The nanobody in this run covered a largely helical patch on an anti-sigma factor antagonist from the Bacteroidota/Chlorobiota group, a surface where hydrophobic side chains lay beside lysines and arginines. The structures and binding effects described here were all predicted, not measured, and may be mistaken.

Target sequence: MTQFLKIDNRDYLIITPGYKSIDASVSNEFKEKLINIIDEGNSYILIDLINVRYIDSIGLAGLISILKNTKDNGDIALSNLSETVKTYFRLTRMDRVFKLYNN

Starting nanobody: QVKLEESGGGLVQAGGSLRLSCAASGSVSLIDFLGWFRQAPGKEREFVADIFLILDEPYYADSVKGRFTIYRDNYKNTVYLQMNSLKPEDTAVYYCNALNESGIKNYWGQGTQVTVSS

Here is the predicted structure of the unmutated complex.
Amino acid sequence: MTQFLKIDNRDYLIITPGYKSIDASVSNEFKEKLINIIDEGNSYILIDLINVRYIDSIGLAGLISILKNTKDNGDIALSNLSETVKTYFRLTRMDRVFKLYNN
Amino acid sequence: QVKLEESGGGLVQAGGSLRLSCAASGSVSLIDFLGWFRQAPGKEREFVADIFLILDEPYYADSVKGRFTIYRDNYKNTVYLQMNSLKPEDTAVYYCNALNESGIKNYWGQGTQVTVSS
């Protein structure tokens, strides 16, 4: 089901990946899915990480790549980070790069 | 390996300005953040400012917002810290810092002394 959340007067398309880990095994597939969504005109995306327990450096690089591609005409926000993922974001300073939400 | 070389420190009167420079060399392709920390005598090292190089986005500590500007040469691995309206409280050793995201590894320069006299 396609759902949206309004953030700062913008409709963000909610995407809830089913991966338990965003890592090398899924990063290319996930990145391609996000690019296709953006190409269809959905440049404001909220990725709900409720199912994701772990993100490695390859997975993070993929997310940064998509954020860079949307910089002028969109945004990538993240929600429901696990404590492990929050700690990783803080150590890599990514908590200052992505918009982070709970819910 | 990343090497960081600072320059531009010195003695300046309160209200004055100073510009620090940091050149990064070595395995620089994996640096994600490049910027500055400082350490005053008897205090812990504290964040001043950095740039997320992939997005060219600066970020500042609250204590320096509006007075300090960090920027880089778009084609070089060099960052500059323009420090205006300097206060005696800005007196510290300023350290260049690079963060390599993939290894969560911090690299540090040797430091350059900034002294702000009243």
């Amino acid at each position: 089901m396609t759902q949206f959340l309004k953030i700062d007067n913008r409709d963000y398309l909610i995407i809830t990946p089913g991966y338990k880990s965003i890592d090398a095994s899924v990063s290319n597939e996930f990145k391609e899915k996000l690019i296709n969504i953006i190409d269809e005109g959905n440049s404001y995306i909220l990725i709900d990480l409720i199912n994701v327990r772990y993100i490695d450096s390859i997975g993070l690089a993929g997310l940064i790549s998509i954020l860079k591609n949307t910089k002028d005409n969109g945004d990538i926000a993240l929600s429901n980070l696990s404590e492990t993922v929050k700690t990783y974001f803080r150590l890599t300073r990514m908590d200052r790069v992505f918009k982070l939400y709970n819910n | 390996q990343v090497k960081l070389e600072e320059s531009g420190g010195g003695l300046v009167q309160a209200g004055g300005s100073l510009r620090l420079s940091c050149a990064a060399s070595g395995s620089v392709s994996l640096i994600d953040f490049l910027g500055w920390f400082r350490q005053a005598p008897g205090k812990e090292r504290e964040f001043v400012a950095d740039i997320f190089l992939i997005l060219d986005e600066p970020y500042y500590a609250d204590s320096v917002k509006g007075r300090f500007t960090i920027y880089r040469d778009n084609y070089k691995n060099t960052v500059y810290l323009q420090m205006n309206s300097l206060k005696p409280e800005d007196t510290a050793v300023y350290y260049c810092n690079a963060l390599n995201e993939s290894g969560i590894k911090n690299y540090w320069g040797q430091g350059t002394q900034v002294t702000v006299s009243s």

Numbering ran sequentially along each chain, without an antibody scheme. At the outset, the binder's CDR2 lay along the target's Ile64, Leu67 and Lys68, while CDR3 covered target Tyr88, Leu91 and Thr92. Between them were target Arg93, Met94, Arg96 and Val97. This design served as the current lead until a trial bettered it.

The first trial, p.Asp50Asn + p.Phe52Leu, was expected to give a much weaker binder. In CDR2, Asp50 had formed salt bridges with target Arg93 and Arg96, and Phe52 had rested on target Ile64, Met94 and Val97. The variant could not be placed reliably, and either the missing charge or the smaller hydrophobic side chain might have been responsible.

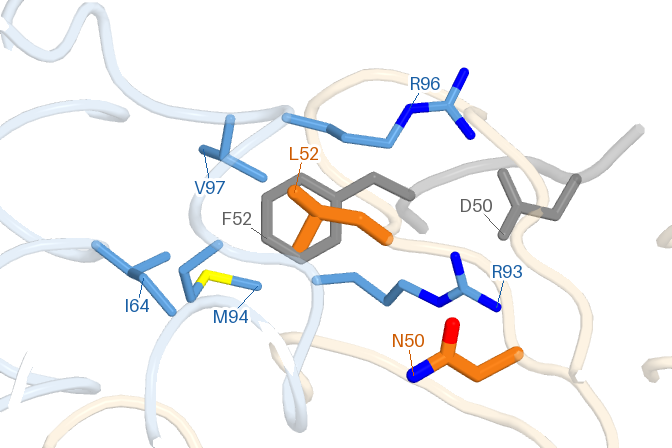
The p.Asp50Asn + p.Phe52Leu substitutions near target Ile64, Arg93, Met94, Arg96 and Val97, with old side chains gray, new ones orange and target residues blue. The close-ups each come from a single predicted structure, whose polar contacts are dashed; the text follows the consensus of the predictions, so the two can differ.

With p.Phe33Tyr + p.Tyr59Arg, a much weaker binder was again expected. CDR1's Phe33 had lain against target Arg93, Met94 and Val97, and CDR2's Tyr59 against target Arg96. No dependable pose emerged. The added hydroxyl may have fitted poorly, or the new arginine may have been repelled by the target's.

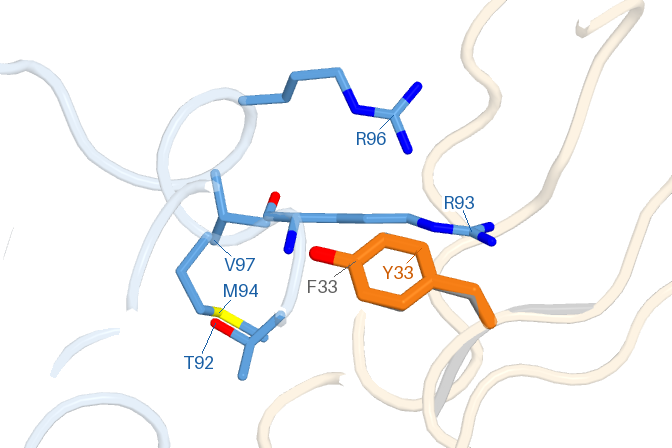
The p.Phe33Tyr substitution, laid onto the earlier pose, near target Arg93, Met94 and Val97.

Next came p.Ile54Gly, expected to be a weaker binder. The binder's Ile54 had met target Ile64, and glycine probably both removed that hydrophobic contact and loosened CDR2, although the variant's position was uncertain.

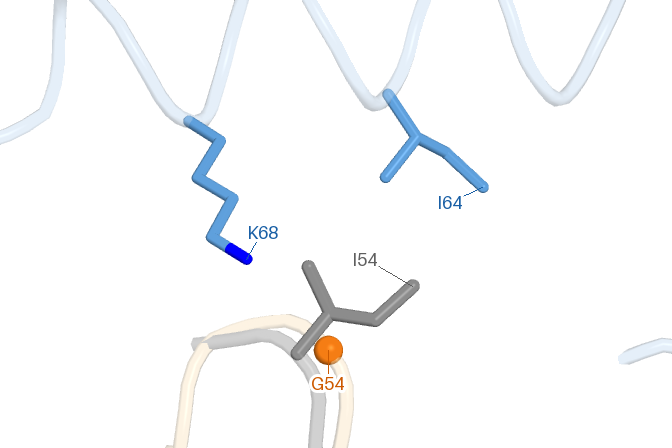
The p.Ile54Gly substitution beside target Ile64 and Lys68.

In CDR3, p.Leu99Gln was expected to make a much weaker binder. Leucine had sat against target Thr92 and Arg93. There was no trustworthy model of the new interface, but a polar amide plausibly suited that sheltered spot less well, since burying it costs hydrogen bonds to water.

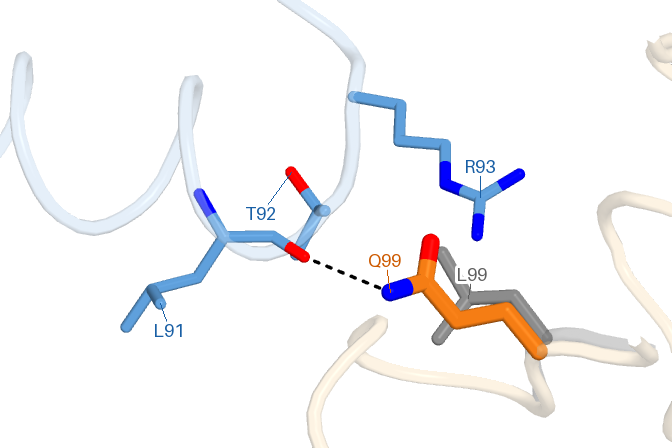
The p.Leu99Gln substitution beside target Leu91, Thr92 and Arg93.

The pair p.Tyr59Val + p.Leu99Pro was expected to yield a weaker binder. It took away the ring lying on target Arg96 and the leucine on target Thr92 and Arg93. Both replacements were nonpolar, so shorter reach or proline's backbone constraint may have mattered; the pose was too doubtful to say.

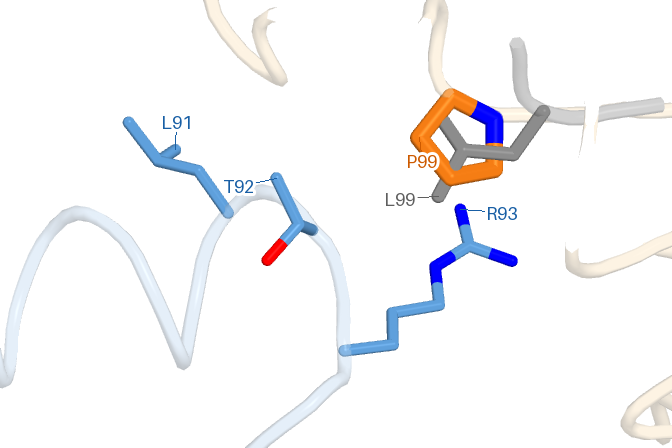
The p.Leu99Pro substitution beside target Leu91, Thr92 and Arg93.

For p.Leu55Glu + p.Tyr59Asp, the expectation was a much weaker binder. CDR2's Leu55 had leaned on target Leu67 and Lys68, with a backbone hydrogen bond to target Lys71, while Tyr59 had covered target Arg96. The variant found no convincing pose, suggesting that acids near basic residues could not make up for lost packing.

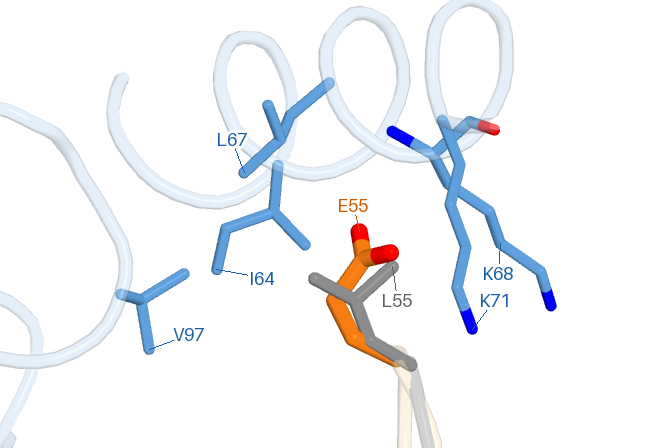
The p.Leu55Glu substitution, laid onto the earlier pose, near target Leu67, Lys68 and Lys71.

The trial of p.Glu57Arg + p.Ser102Thr produced what was expected to be a stronger binder. Neither original residue had touched the target consistently. Now Arg57 in CDR2 hydrogen-bonded to the backbone of target Val97, and Thr102 in CDR3 grazed target Ser57. Framework Phe37 also came against target Arg93, while binder Leu55 lost its hydrogen bond to target Lys71. Neither substitution could be credited alone, and both entered the current lead.

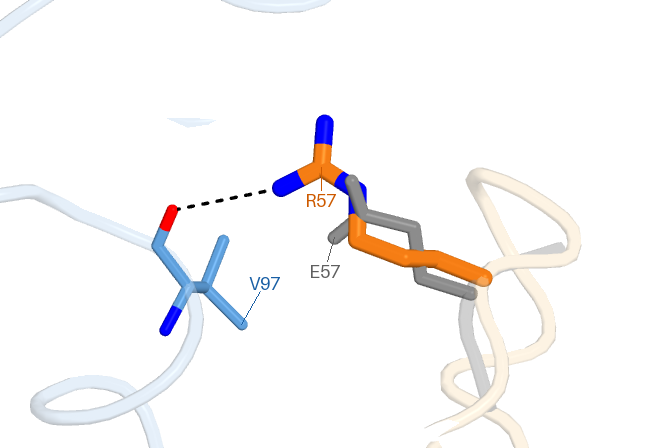
The p.Glu57Arg substitution beside target Val97.

On that background, p.Phe52Trp + p.Tyr59Leu was expected to be a much weaker binder, and its placement was unresolved. Tryptophan may have crowded the space among target Ile64, Met94 and Val97, while leucine offered target Arg96 no aromatic face.

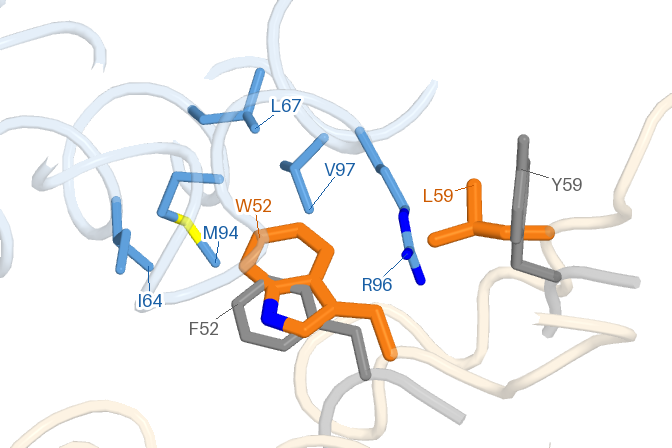
The p.Phe52Trp + p.Tyr59Leu substitutions near target Ile64, Met94, Arg96 and Val97.

A much weaker binder was also expected from p.Phe52Asn + p.Asn106Gln. One substitution put a polar group where the ring had met target Ile64, Met94 and Val97; the other lengthened the CDR3 side chain that had hydrogen-bonded to target Arg93. Without a credible pose, either remained a suspect.

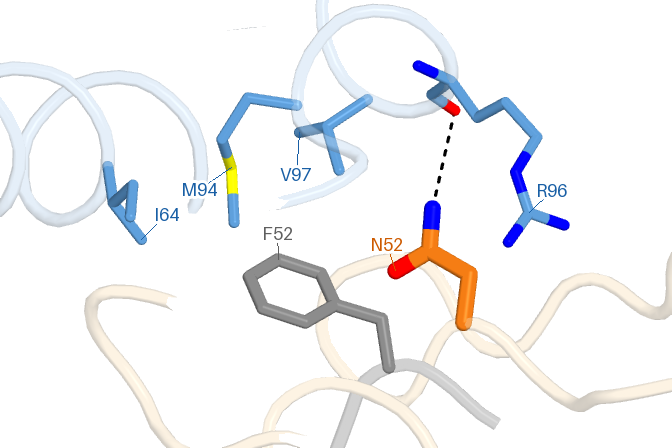
The p.Phe52Asn substitution near target Ile64, Met94 and Val97.

Combining p.Ile54Thr + p.Asn106Ser was expected to give a much weaker binder. Threonine offered less hydrophobic surface to target Ile64, and serine may have been too short to reach target Arg93. The modelled complex was too uncertain to check either idea.

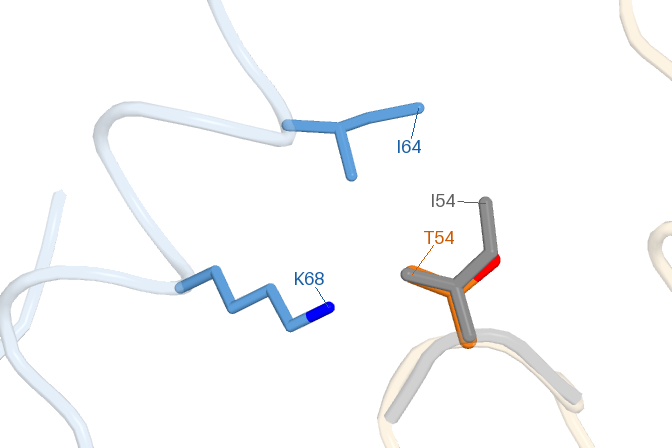
The p.Ile54Thr substitution beside target Ile64 and Lys68.

The variant p.Leu55Asp + p.Arg57Leu was expected to be a much weaker binder and could not be positioned with confidence. It gave up both the leucine against target Leu67 and Lys68 and the arginine that had hydrogen-bonded to the backbone of target Val97.

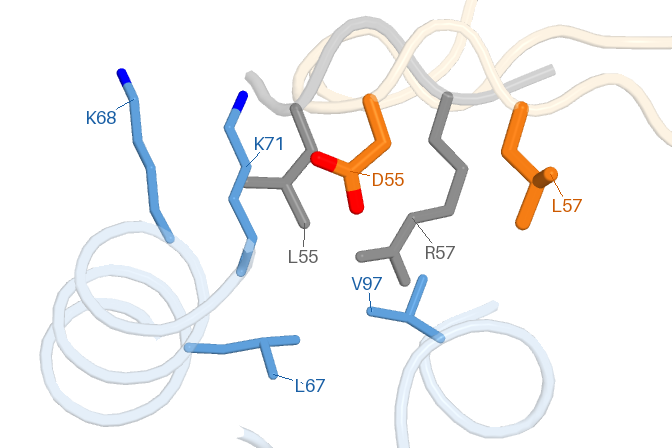
The p.Leu55Asp + p.Arg57Leu substitutions near target Leu67, Lys68, Lys71 and Val97.

With p.Phe33Arg + p.Leu99Phe, the nanobody was expected to become a much weaker binder. Both original residues had flanked target Arg93. No reliable arrangement was found, but a positive charge beside that arginine seemed unfavorable, and phenylalanine may have been too bulky against target Thr92.

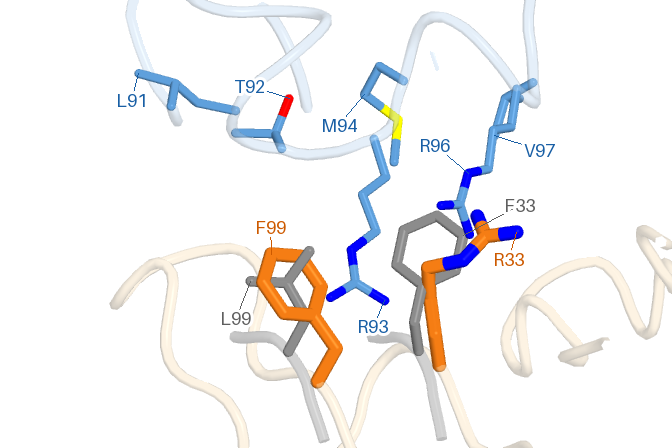
The p.Phe33Arg + p.Leu99Phe substitutions near target Thr92, Arg93, Met94 and Val97.

The p.Phe52Ile + p.Ile104Val design was expected to be a much weaker binder. CDR3's Ile104 had nestled against target Tyr88, Leu91 and Thr92, and Phe52 against target Ile64, Met94 and Val97. Both side chains stayed hydrophobic but shrank, hinting that shape mattered too, though the new pose was unclear.

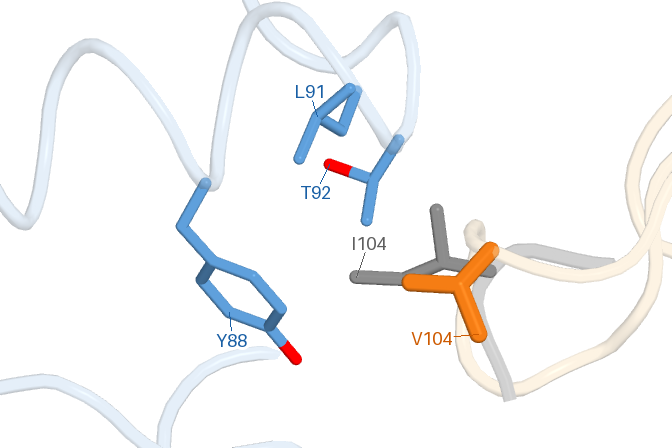
The p.Ile104Val substitution, laid onto the earlier pose, near target Tyr88, Leu91 and Thr92.

The p.Arg57Glu + p.Pro58Thr variant was expected to be a stronger binder. The restored glutamate gave up the hydrogen bond to target Val97 and just brushed target Lys71, whose charge it complemented. Binder position 58 made no lasting contact before or after. The contacts explained little, though replacing proline might have relaxed CDR2. This became the current lead, with Thr102 retained.

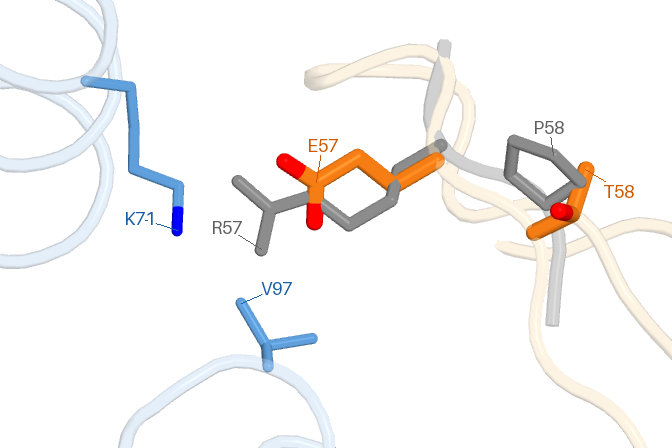
The p.Arg57Glu + p.Pro58Thr substitutions near target Lys71 and Val97.

On its own, p.Glu101Ile was expected to make a much stronger binder. The CDR3 glutamate had rested on target Thr92; isoleucine kept that contact and also reached target Met94. A branched hydrocarbon probably suited this nonpolar surface better than a carboxylate, which is costly to strip of water. The substitution joined the current lead.

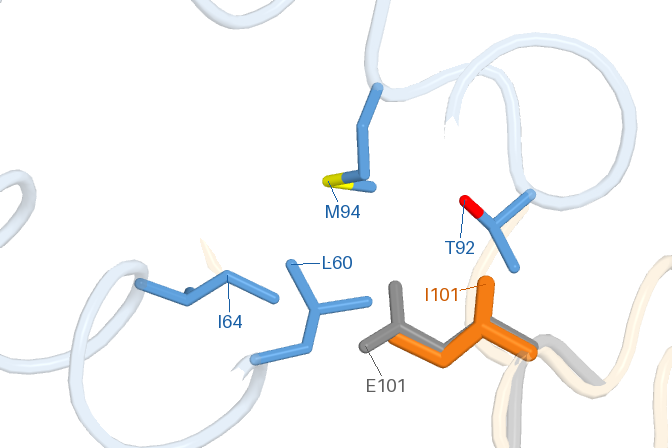
The p.Glu101Ile substitution near target Leu60, Ile64, Thr92 and Met94.

After p.Phe33Trp, the nanobody was expected to be about as strong a binder as the current lead. Tryptophan kept the contacts with target Arg93, Met94 and Val97, reached target Arg96 and hydrogen-bonded to the backbone of target Thr92. However, binder Ile101 lost touch with target Met94, perhaps cancelling the gain. Phe33 stayed.

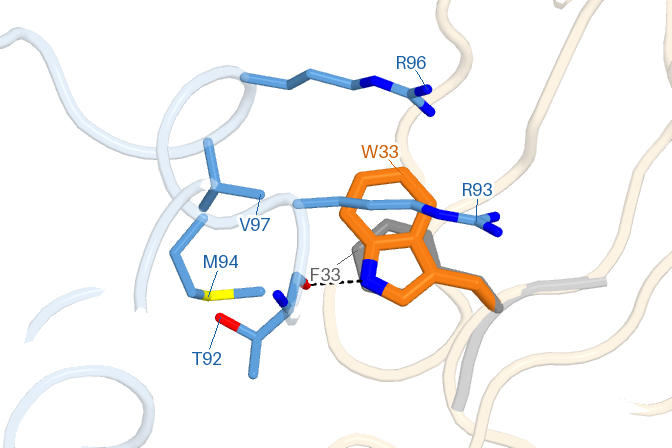
The p.Phe33Trp substitution near target Thr92, Arg93, Met94, Arg96 and Val97.

The substitution p.Tyr59Trp was expected to leave binding essentially unchanged. Tyr59 by then lay against both Arg96 and Val97 of the target, and tryptophan did the same. Either flat ring apparently served, and tyrosine was kept.

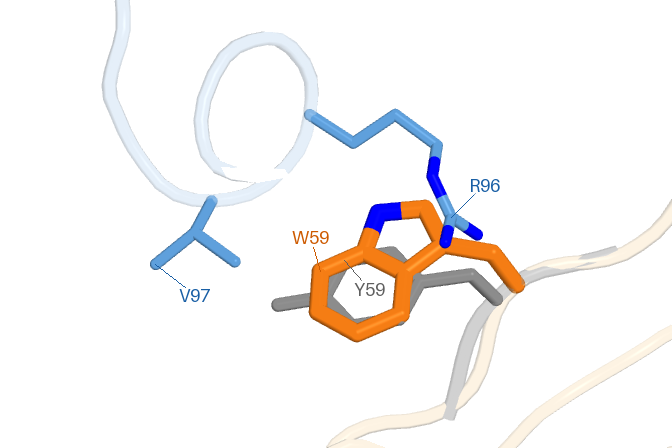
The p.Tyr59Trp substitution beside target Arg96 and Val97.

Together, p.Phe33Trp + p.Phe52Ser were expected to give a weaker binder. Trp33 behaved as before, but Ser52 no longer engaged target Ile64, Met94 or Val97. Binder Leu55 shifted from target Leu67 to Val97 and binder Asp50 pressed against target Arg96, while binder Tyr59 and Ile101 lost target Val97 and Met94, respectively. Since Trp33 alone had been neutral, losing the Phe52 ring was the likely cause.

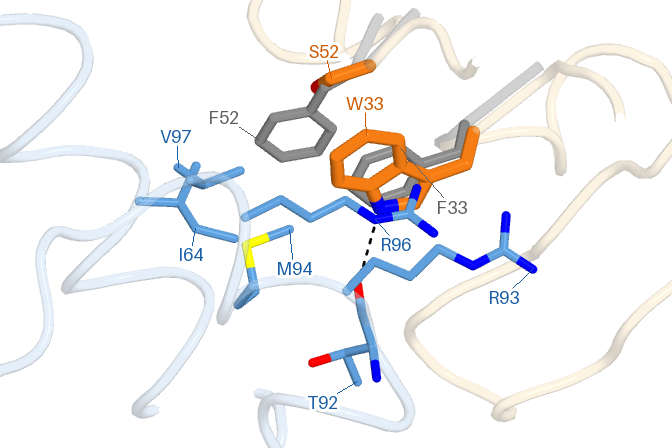
The p.Phe33Trp + p.Phe52Ser substitutions near target Ile64, Thr92, Arg93, Met94 and Val97.

Tried alone, p.Leu55Asp was expected to be a much weaker binder. Aspartate formed a salt bridge with target Lys71 but abandoned target Leu67 and Lys68, and binder Tyr59 slipped off target Val97. An exposed ion pair seemed a poor exchange for hydrophobic packing, consistent with both earlier trials that put an acid here.

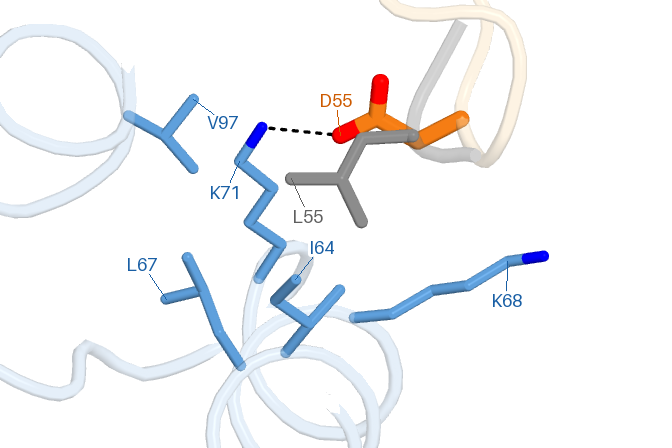
The p.Leu55Asp substitution near target Leu67, Lys68 and Lys71.

The best design overall carried p.Pro58Thr + p.Glu101Ile + p.Ser102Thr and was expected to be a much stronger binder than the starting nanobody. Its interface was modelled with confidence, and its Glu57 formed a salt bridge with target Lys71.

Final nanobody: QVKLEESGGGLVQAGGSLRLSCAASGSVSLIDFLGWFRQAPGKEREFVADIFLILDETYYADSVKGRFTIYRDNYKNTVYLQMNSLKPEDTAVYYCNALNITGIKNYWGQGTQVTVSS

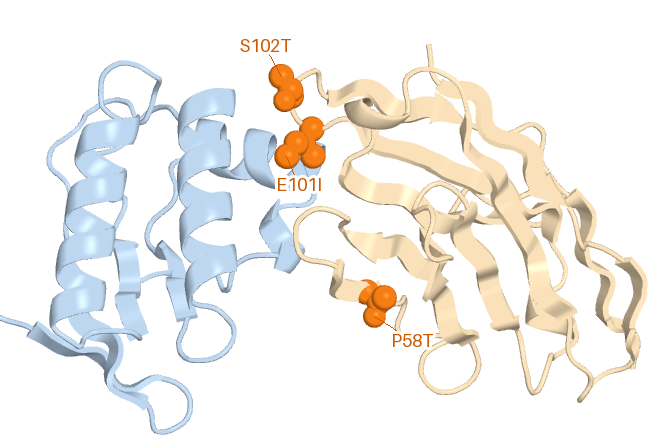
The whole final complex, with the target pale blue, the binder pale orange and the side chains that differ from the start as orange spheres.

For this target, the predictions favored well-fitted hydrophobic cover. The clearest cases on the binder were isoleucine at 101 against target Thr92 and Met94, leucine at 55 against target Leu67 and Lys68, and phenylalanine at 52 over target Ile64, Met94 and Val97. They also favored keeping binder Ile54 and Leu99, with phenylalanine or tryptophan at 33 and tyrosine or tryptophan at 59. Binder Ile104, and Asp50 and Asn106 facing the target's arginines, looked worth preserving, though they were changed only in pairs. The things to avoid were acids at binder positions 55 and 101, glycine at 54, glutamine at 99 and, more generally, giving up snug nonpolar packing for a polar contact.